A phenylalanine set among methionine, isoleucine and leucine side chains was the most distinctive residue of the site. It belonged to the target, a CBS domain-containing protein from the TACK group of archaea, possibly represented here by a single domain. The binder was a helical miniprotein of 77 residues. All structures and binding outcomes were computed, and none was measured.

Target sequence: MLRIIDIAVREVKTIEEEETVMKAADIMSQYNIGCLVVTKDGKPTGIITERDLLKRVIVPCLDPRTTKVSKVMSKPLIYGDPDMDLVYAAKFMINHNIKRLPIIDNGKLVGIVTFTDILRTLPEVVKNLEDLLVIGKLHPRFKKLLRR

Starting binder: SSEENLEKIAKSLIEILREEGAKIDEINFDDEEELKKQLKKELEKNGFTEEEMQFVLFLFSLDDFRKTAAKVAKRLN

Here is the predicted structure of the unmutated complex.
Amino acid sequence: MLRIIDIAVREVKTIEEEETVMKAADIMSQYNIGCLVVTKDGKPTGIITERDLLKRVIVPCLDPRTTKVSKVMSKPLIYGDPDMDLVYAAKFMINHNIKRLPIIDNGKLVGIVTFTDILRTLPEVVKNLEDLLVIGKLHPRFKKLLRR
Amino acid sequence: SSEENLEKIAKSLIEILREEGAKIDEINFDDEEELKKQLKKELEKNGFTEEEMQFVLFLFSLDDFRKTAAKVAKRLN
């Protein structure tokens, strides 16, 4: 059984809540990444994405030089434990409508997994996802996604 | 390979949608919001449940999946 930690990206870029959204944008641009885990005194508290910057900074014309990350970040942080099963994680992320799942172990950020990464791994867990889809009353027509 | 898995899922989903009568050939895969709106209408018209629609719409909200699905749909035509 594969766990989310087994496929996670371990180098997760972070930003403190008190930093500006300009700095968040600088980090995203510098590292060519679309999200940062937000921390308070080093502890994960939220997530900020390029979409958050567009919707919550640019569209309302907030000044990125003074607007704090804490004002526009997504909170509370939705996260998984390292031992979380990939199939369970996939359903969890669908139910919460999140594309990225930080992994927290004992209050510490240890990685991040994306839903696309889970999809790329799915044939190794096909049987388990099929069972979850049946329990969730998904139509039998989607069983074809899982058999190949 | 991991890209083959994504393509297999995309191919299977497109085939299922066509088999169920969803008219996906005119959907603009490059415009996420238009695609989701059109796809939601087709899924509702063809009797998909809310859970099935949530699953399909979530998959098409993923940039890499949507791009892969567009490539696969063009190749299948």
């Amino acid at each position: 059984m594969l766990r989310i930690i087994d496929i996670a990206v371990r180098e997760v870029k972070t930003i403190e809540e008190e930093e500006t959204v300009m700095k968040a944008a600088d980090i995203m641009s510098q590292y060519n990444i679309g999200c940062l885990v937000v921390t308070k005194d080093g502890k994960p508290t939220g997530i900020i994405t390029e979409r958050d910057l567009l919707k919550r900074v640019i569209v309302p014309c907030l000044d990125p030089r003074t607007t704090k990350v804490s004002k526009v970040m997504s909170k509370p942080l939705i996260y998984g434990d390292p031992d979380m099963d990939l199939v369970y994680a996939a359903k969890f992320m669908i139910n919460h409508n999140i594309k990225r799942l930080p992994i927290i172990d004992n209050g510490k950020l240890v990685g991040i997994v994306t839903f696309t990464d889970i999809l790329r791994t799915l044939p190794e867990v096909v049987k388990n996802l099929e069972d979850l889809l049946v329990i969730g009353k998904l139509h039998p027509r989607f069983k074809k996604l899982l058999r190949r | 390979s991991s890209e083959e898995n994504l393509e297999k899922i995309a191919k299977s989903l497109i085939e299922i949608l066509r088999e169920e009568g969803a008219k996906i050939d005119e959907i603009n895969f490059d415009d996420e919001e238009e695609l989701k709106k059109q796809l939601k209408k087709e899924l509702e018209k063809n009797g998909f449940t809310e859970e099935e629609m949530q699953f399909v719409l979530f998959l098409f909200s993923l940039d890499d999946f949507r791009k892969t699905a567009a490539k696969v749909a063009k190749r299948l035509n």

That phenylalanine, the target's F115, met the binder's F58 and L62. The binder's first helix lay against the target's L119 and R120, and its E20 paired with the target's R141. At each step, a script applied changes to the best design so far, the incumbent. Below, residues numbered above 77 belong to the target, and the rest to the binder unless stated otherwise.

## Step 1: Positions 1 and 9

With S1Q/I9A, the modelled interaction got stronger. Position 1 had no lasting contact in either form. In the first helix, I9 had rested on L119, whereas A9 lay against P123, which K8 now reached too. The smaller side chain may have let the helix settle closer, although neither change was tested alone. Both were carried forward.

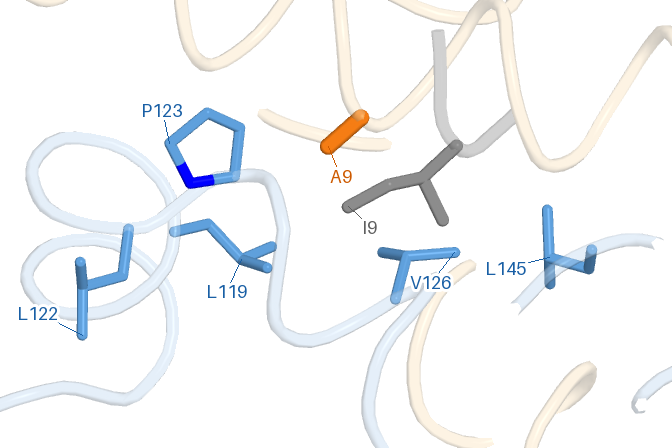
I9A near the target's L119, P123 and V126, with the old side chain gray, the new one orange and target residues blue. Throughout, dashed lines are the polar contacts of just the one model drawn; the discussion ignores those that don't recur across predictions.

## Step 2: Positions 5 and 55

N5W/F55I was far less likely to bind, by the model, and no reliable complex emerged. N5 had hydrogen-bonded to the backbone of R120, while F55, in the third helix, covered I94, V126 and L129. A bulky tryptophan may have disrupted the first contact, or isoleucine may have underfilled the second. The incumbent stayed.

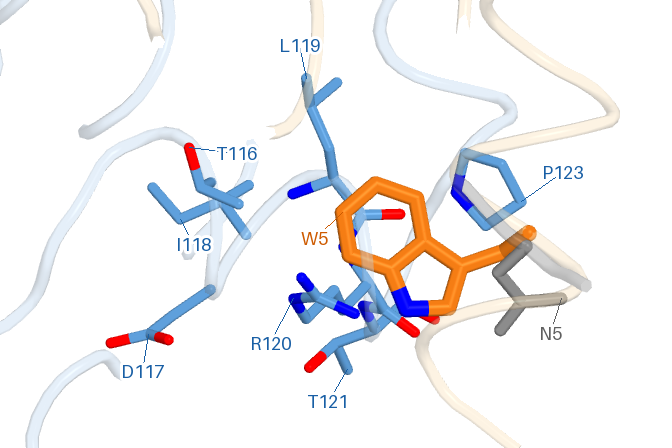
N5W, laid onto the earlier pose, near the target's L119, R120 and P123.

## Step 3: Positions 20 and 52

E20Q/E52Q was predicted to stabilize the complex and became the incumbent. Both glutamates had formed salt bridges with R141. Now Q20 only grazed K137, while Q52 lay against L133 and hydrogen-bonded to its backbone. Removing the charges apparently favored a different arrangement, in which a neutral amide could sit beside a hydrophobic side chain.

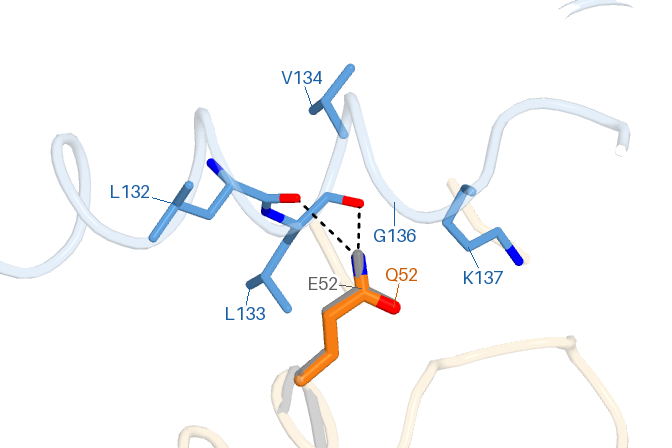
E52Q, with the old binder laid onto the new pose, near the target's L133, V134 and K137.

## Step 4: Positions 13 and 64

L13D/D64E ranked far lower and was discarded. The model could not place it with confidence. L13 had only brushed V126, and D64, in the fourth helix, had paired with R120. Glutamate preserved that charge, so the likelier problem was aspartate at 13, a poor helix former and a poor neighbor for valine.

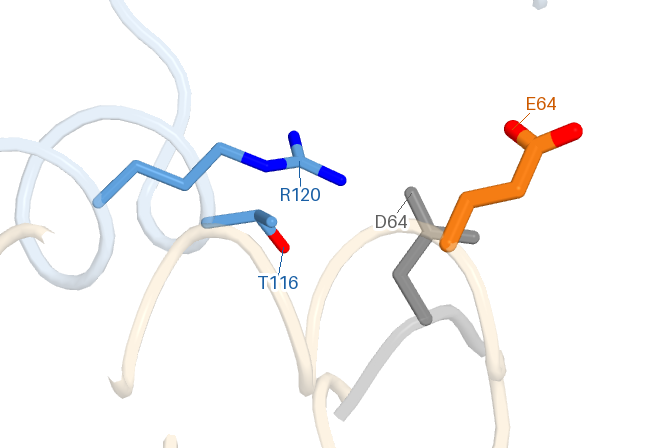
D64E, laid onto the earlier pose, beside the target's T116 and R120.

## Step 5: Positions 16 and 28

The predicted effect of I16W/N28D was positive, and both changes were kept. W16 lay against E130, as I16 had, and loop position 28 still made no lasting contact. Around E130, however, S12 and the backbone of L13 gained hydrogen bonds, and F55 gained a contact. The broad indole may have helped seat this region, outweighing a lost salt bridge between E33 and the target's R51.

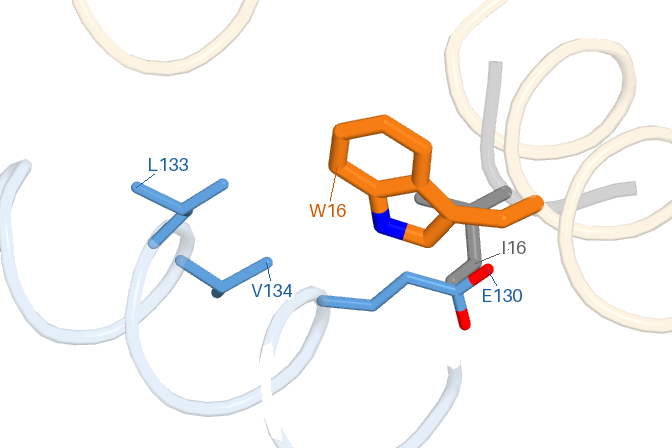
I16W beside the target's E130, L133 and V134.

## Step 6: Positions 9 and 12

A9F/S12G made the modelled interaction much weaker, so the incumbent stood. F9 reached L119 and V126 in place of P123, and G12 lost serine's contact with V126 and its hydrogen bond to E130. The binder shifted, taking K8 off P123 and both L13 and W16 off E130. Added bulk and a helix-weakening glycine could each have contributed.

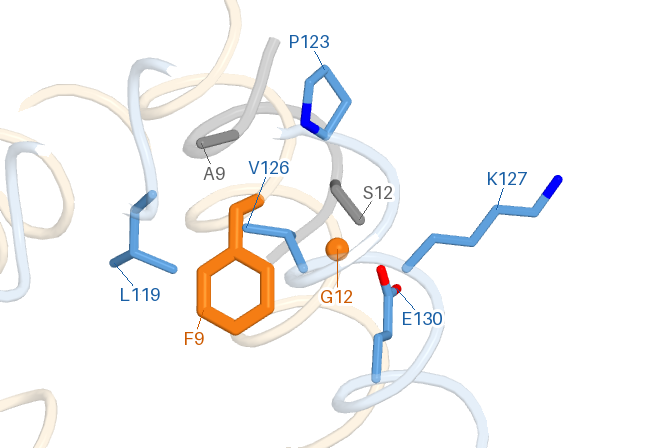
A9F and S12G near the target's L119, P123, V126 and E130.

## Step 7: Positions 9 and 58

A9F/F58Y was predicted to destabilize the complex severely and was set aside. Y58 retained most of the phenylalanine's contacts, losing K99 but hydrogen-bonding to the backbone of I98. F9 again left P123, this time for L119, V126 and L129, and the bonds from S12 and L13 to E130 vanished. The repeated pattern suggested that a large residue at 9 pried the helix out of position.

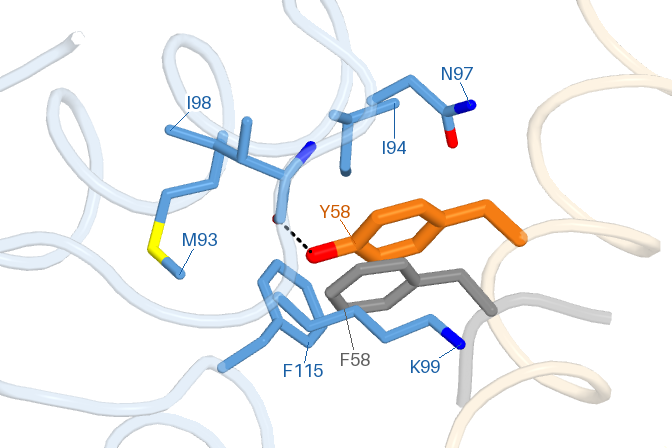
F58Y among the target's M93, I94, N97, I98, K99 and F115.

## Step 8: Positions 12 and 55

S12E/F55Y left the predicted ranking essentially unchanged, and the incumbent was retained. Y55 still covered I94, L129, E130 and L133, and it hydrogen-bonded to the backbone of V126. E12 touched V126, K127 and E130, but brought its negative charge close to that of E130, and the L13 backbone bond was lost. Gains and losses may have cancelled.

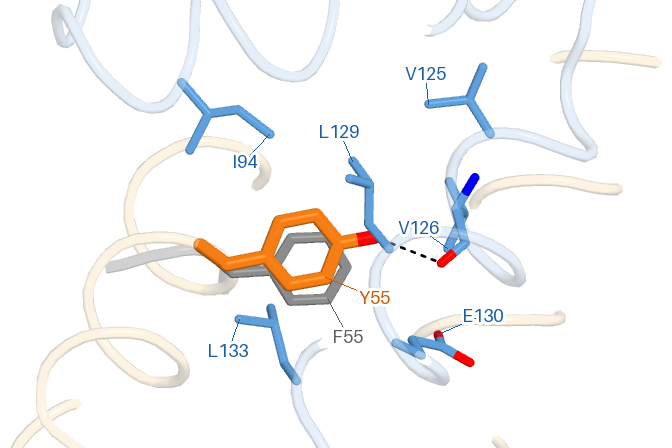
F55Y among the target's I94, V126, L129, E130 and L133.

## Step 9: Positions 6 and 62

By the model, L6K/L62M was much less likely to bind, and it was dropped with no dependable placement. L6 had rested on L119 and R120, and L62, in a loop, on K99 and F115. Methionine was a mild replacement. Lysine was more suspect, since it would have put a positive charge between a leucine and an arginine.

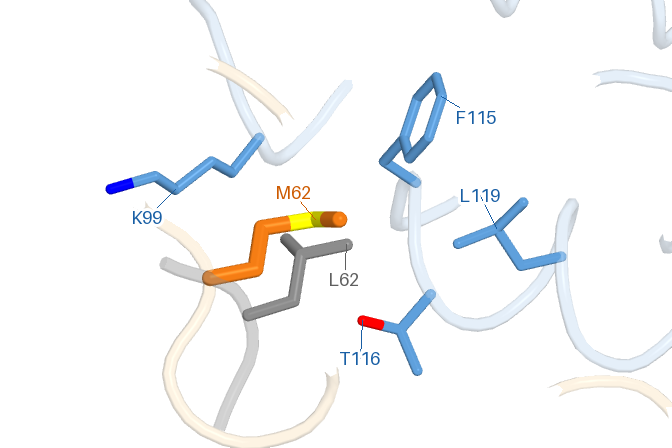
L62M near the target's K99, F115, T116 and L119.

## Step 10: Positions 13 and 52

For L13N/Q52V, the predicted effect was strongly negative, and neither change was kept. N13 hydrogen-bonded to E130, as the backbone of L13 had, and V52 still touched L133, so the contacts explained little. Both new residues were poorer helix formers, and leucine may have been needed to support the binder's own fold.

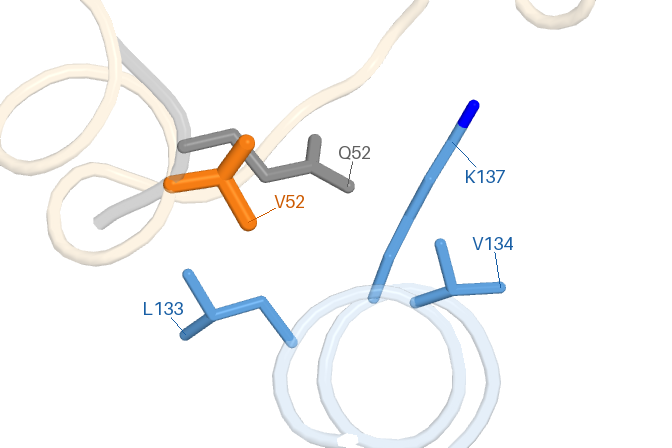
Q52V beside the target's L133, V134 and K137.

## Step 11: Positions 51 and 55

E51R/F55L ranked lower than the incumbent, which stayed. In the third helix, E51 had scarcely reached L133, whereas the arginine lay against it and hydrogen-bonded to its backbone. L55 kept I94, L129 and L133 and added L132, but lost V126 and E130. S12, L13 and W16 also lost E130, suggesting that an aromatic ring at 55 helped organize this region.

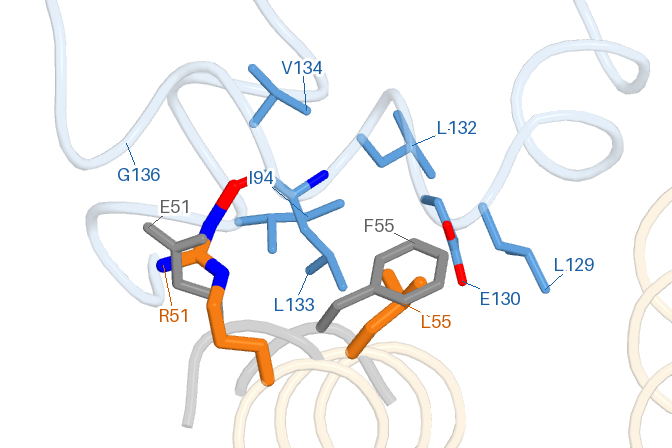
F55L and E51R near the target's I94, L129, E130, L132 and L133.

## Step 12: Positions 59 and 64

The modelled interaction weakened sharply with L59H/D64S, and the variant was rejected. L59, in the third helix, had bridged F115 and V126, but H59 touched only L129. S64 exchanged the salt bridge with R120 for a hydrogen bond to T116. A polar ring probably suited the hydrophobic patch poorly, though the lost charge pair could also have mattered.

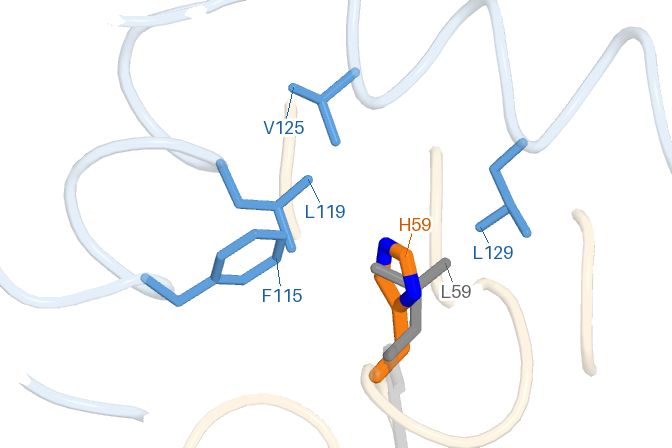
L59H, with the old binder laid onto the new pose, near the target's F115, L119 and L129.

## Step 13: Positions 9 and 16

A9P/W16I ranked far below the incumbent and went no further. No trustworthy complex was obtained. A9 had lain against P123, and W16 against E130. Earlier designs had accommodated isoleucine at 16, which pointed to proline, a residue unable to donate the backbone hydrogen bond that a helix needs.

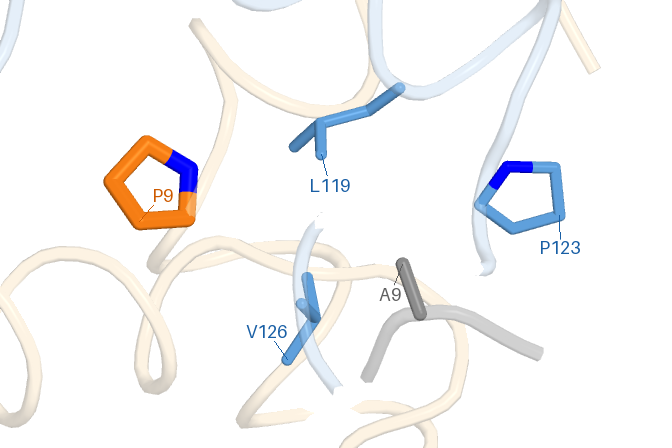
A9P, laid onto the earlier pose, near the target's L119, P123 and V126.

## Step 14: Positions 2 and 16

S2W/W16N was predicted to be strongly destabilizing and was not adopted. W2 still met R120, and N16 still met E130, but Q52 lost L133 and F58 lost M93. The contacts at the changed positions gave no clear reason. Asparagine may have offered too little hydrophobic surface compared with isoleucine or tryptophan.

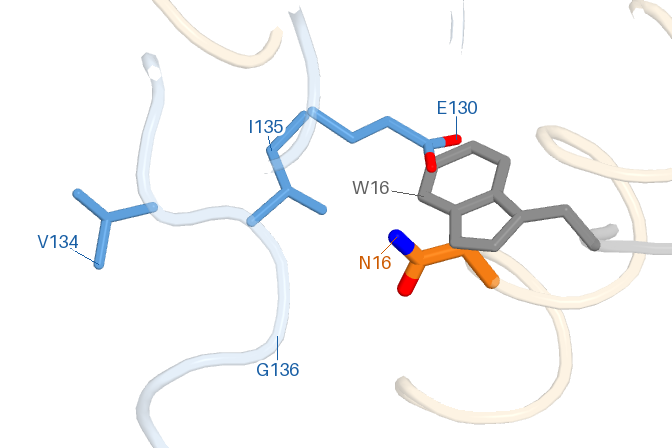
W16N beside the target's E130, V134 and I135.

## Step 15: Positions 3 and 51

E3A/E51L had a large negative predicted effect, leaving the incumbent in place. A3 gave up a marginal contact with R120, and L51 turned a glancing contact with L133 into a firmer one. Meanwhile Q52 lost L133, and the L13 backbone bond to E130 disappeared. Leucine may have displaced its neighbor, but these small differences hardly explained so large a fall.

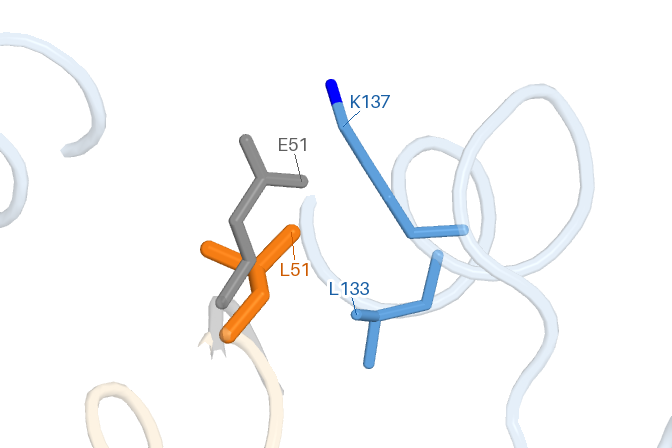
E51L beside the target's L133 and K137.

## Step 16: Positions 12 and 51

S12E/E51L left the binder far less likely to bind, by the model, and was discarded without a credible placement. S12 had bonded to E130, and E51 had skimmed L133. Since E12 had been tolerated alongside Y55, suspicion fell on L51, present in the previous step too. Repulsion between E12 and E130 might also have mattered more without the tyrosine.

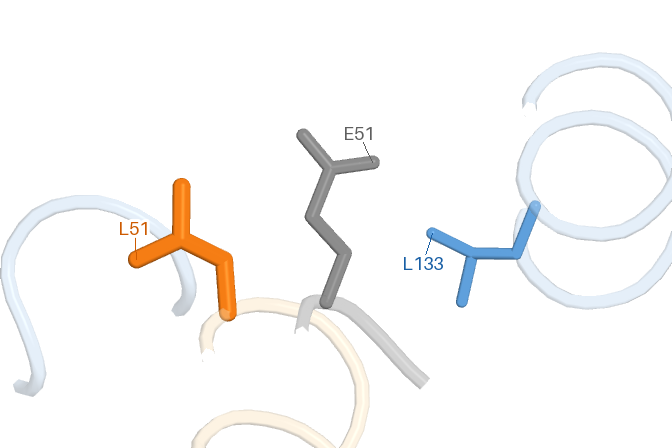
E51L, laid onto the earlier pose, beside the target's L133.

## Step 17: Positions 3 and 58

With E3D/F58E, the modelled interaction got far weaker, and the incumbent remained. D3 formed a salt bridge with R120, which E3 had only brushed. E58, however, merely grazed N97 and K99, abandoning the pocket of M93, I94, I98 and F115 that the phenylalanine had filled. The binder shifted, and N5 and K8 left P123. A carboxylate was probably ill suited to that largely hydrophobic pocket.

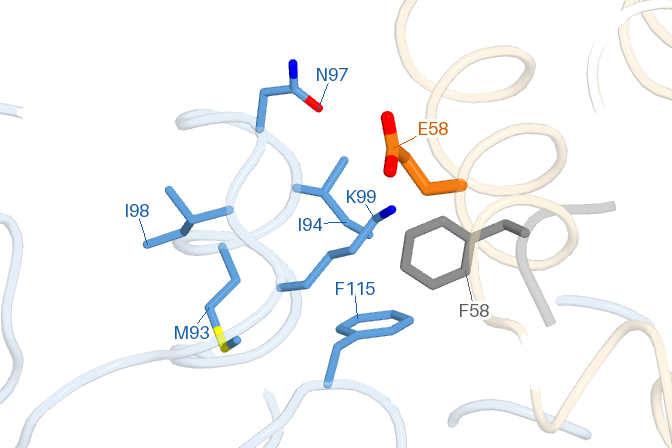
F58E among the target's M93, I94, N97, I98, K99 and F115.

## The final design

The best design was the one from step 5, carrying S1Q/I9A/I16W/E20Q/N28D/E52Q. It ranked far higher than the starting binder, and its interface was predicted with confidence.

Final binder: QSEENLEKAAKSLIEWLREQGAKIDEIDFDDEEELKKQLKKELEKNGFTEEQMQFVLFLFSLDDFRKTAAKVAKRLN

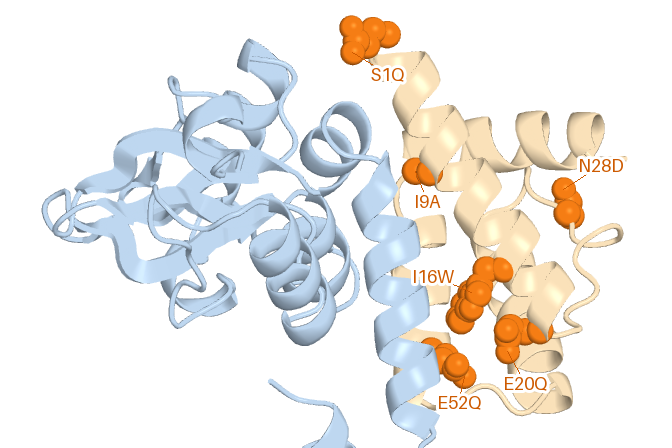
The whole final complex, with the target pale blue, the binder pale orange and side chains that differ from the start shown as orange spheres.

## What the target wanted

Because changes came in pairs, the preference at any one position remained an inference. The predictions favored a hydrophobic center on the binder's third helix: F58 in the pocket by M93, I94 and F115, an aromatic residue at 55 across I94, L129 and L133, and L59 between F115 and V126, with L62 alongside. Along the first helix, they favored leucines at 6 and 13, a small alanine at 9 against P123, and S12 and a broad W16 at E130. At the rim, they favored N5 and D64 engaging R120, neutral glutamines at 20 and 52, and glutamate left in place at 51.

The predictions disfavored bulk or proline at 9, charged or polar replacements at 6, 13, 58 and 59, and leucine at 51. A new hydrogen bond or salt bridge did not rescue any variant that also gave up hydrophobic contacts at the center.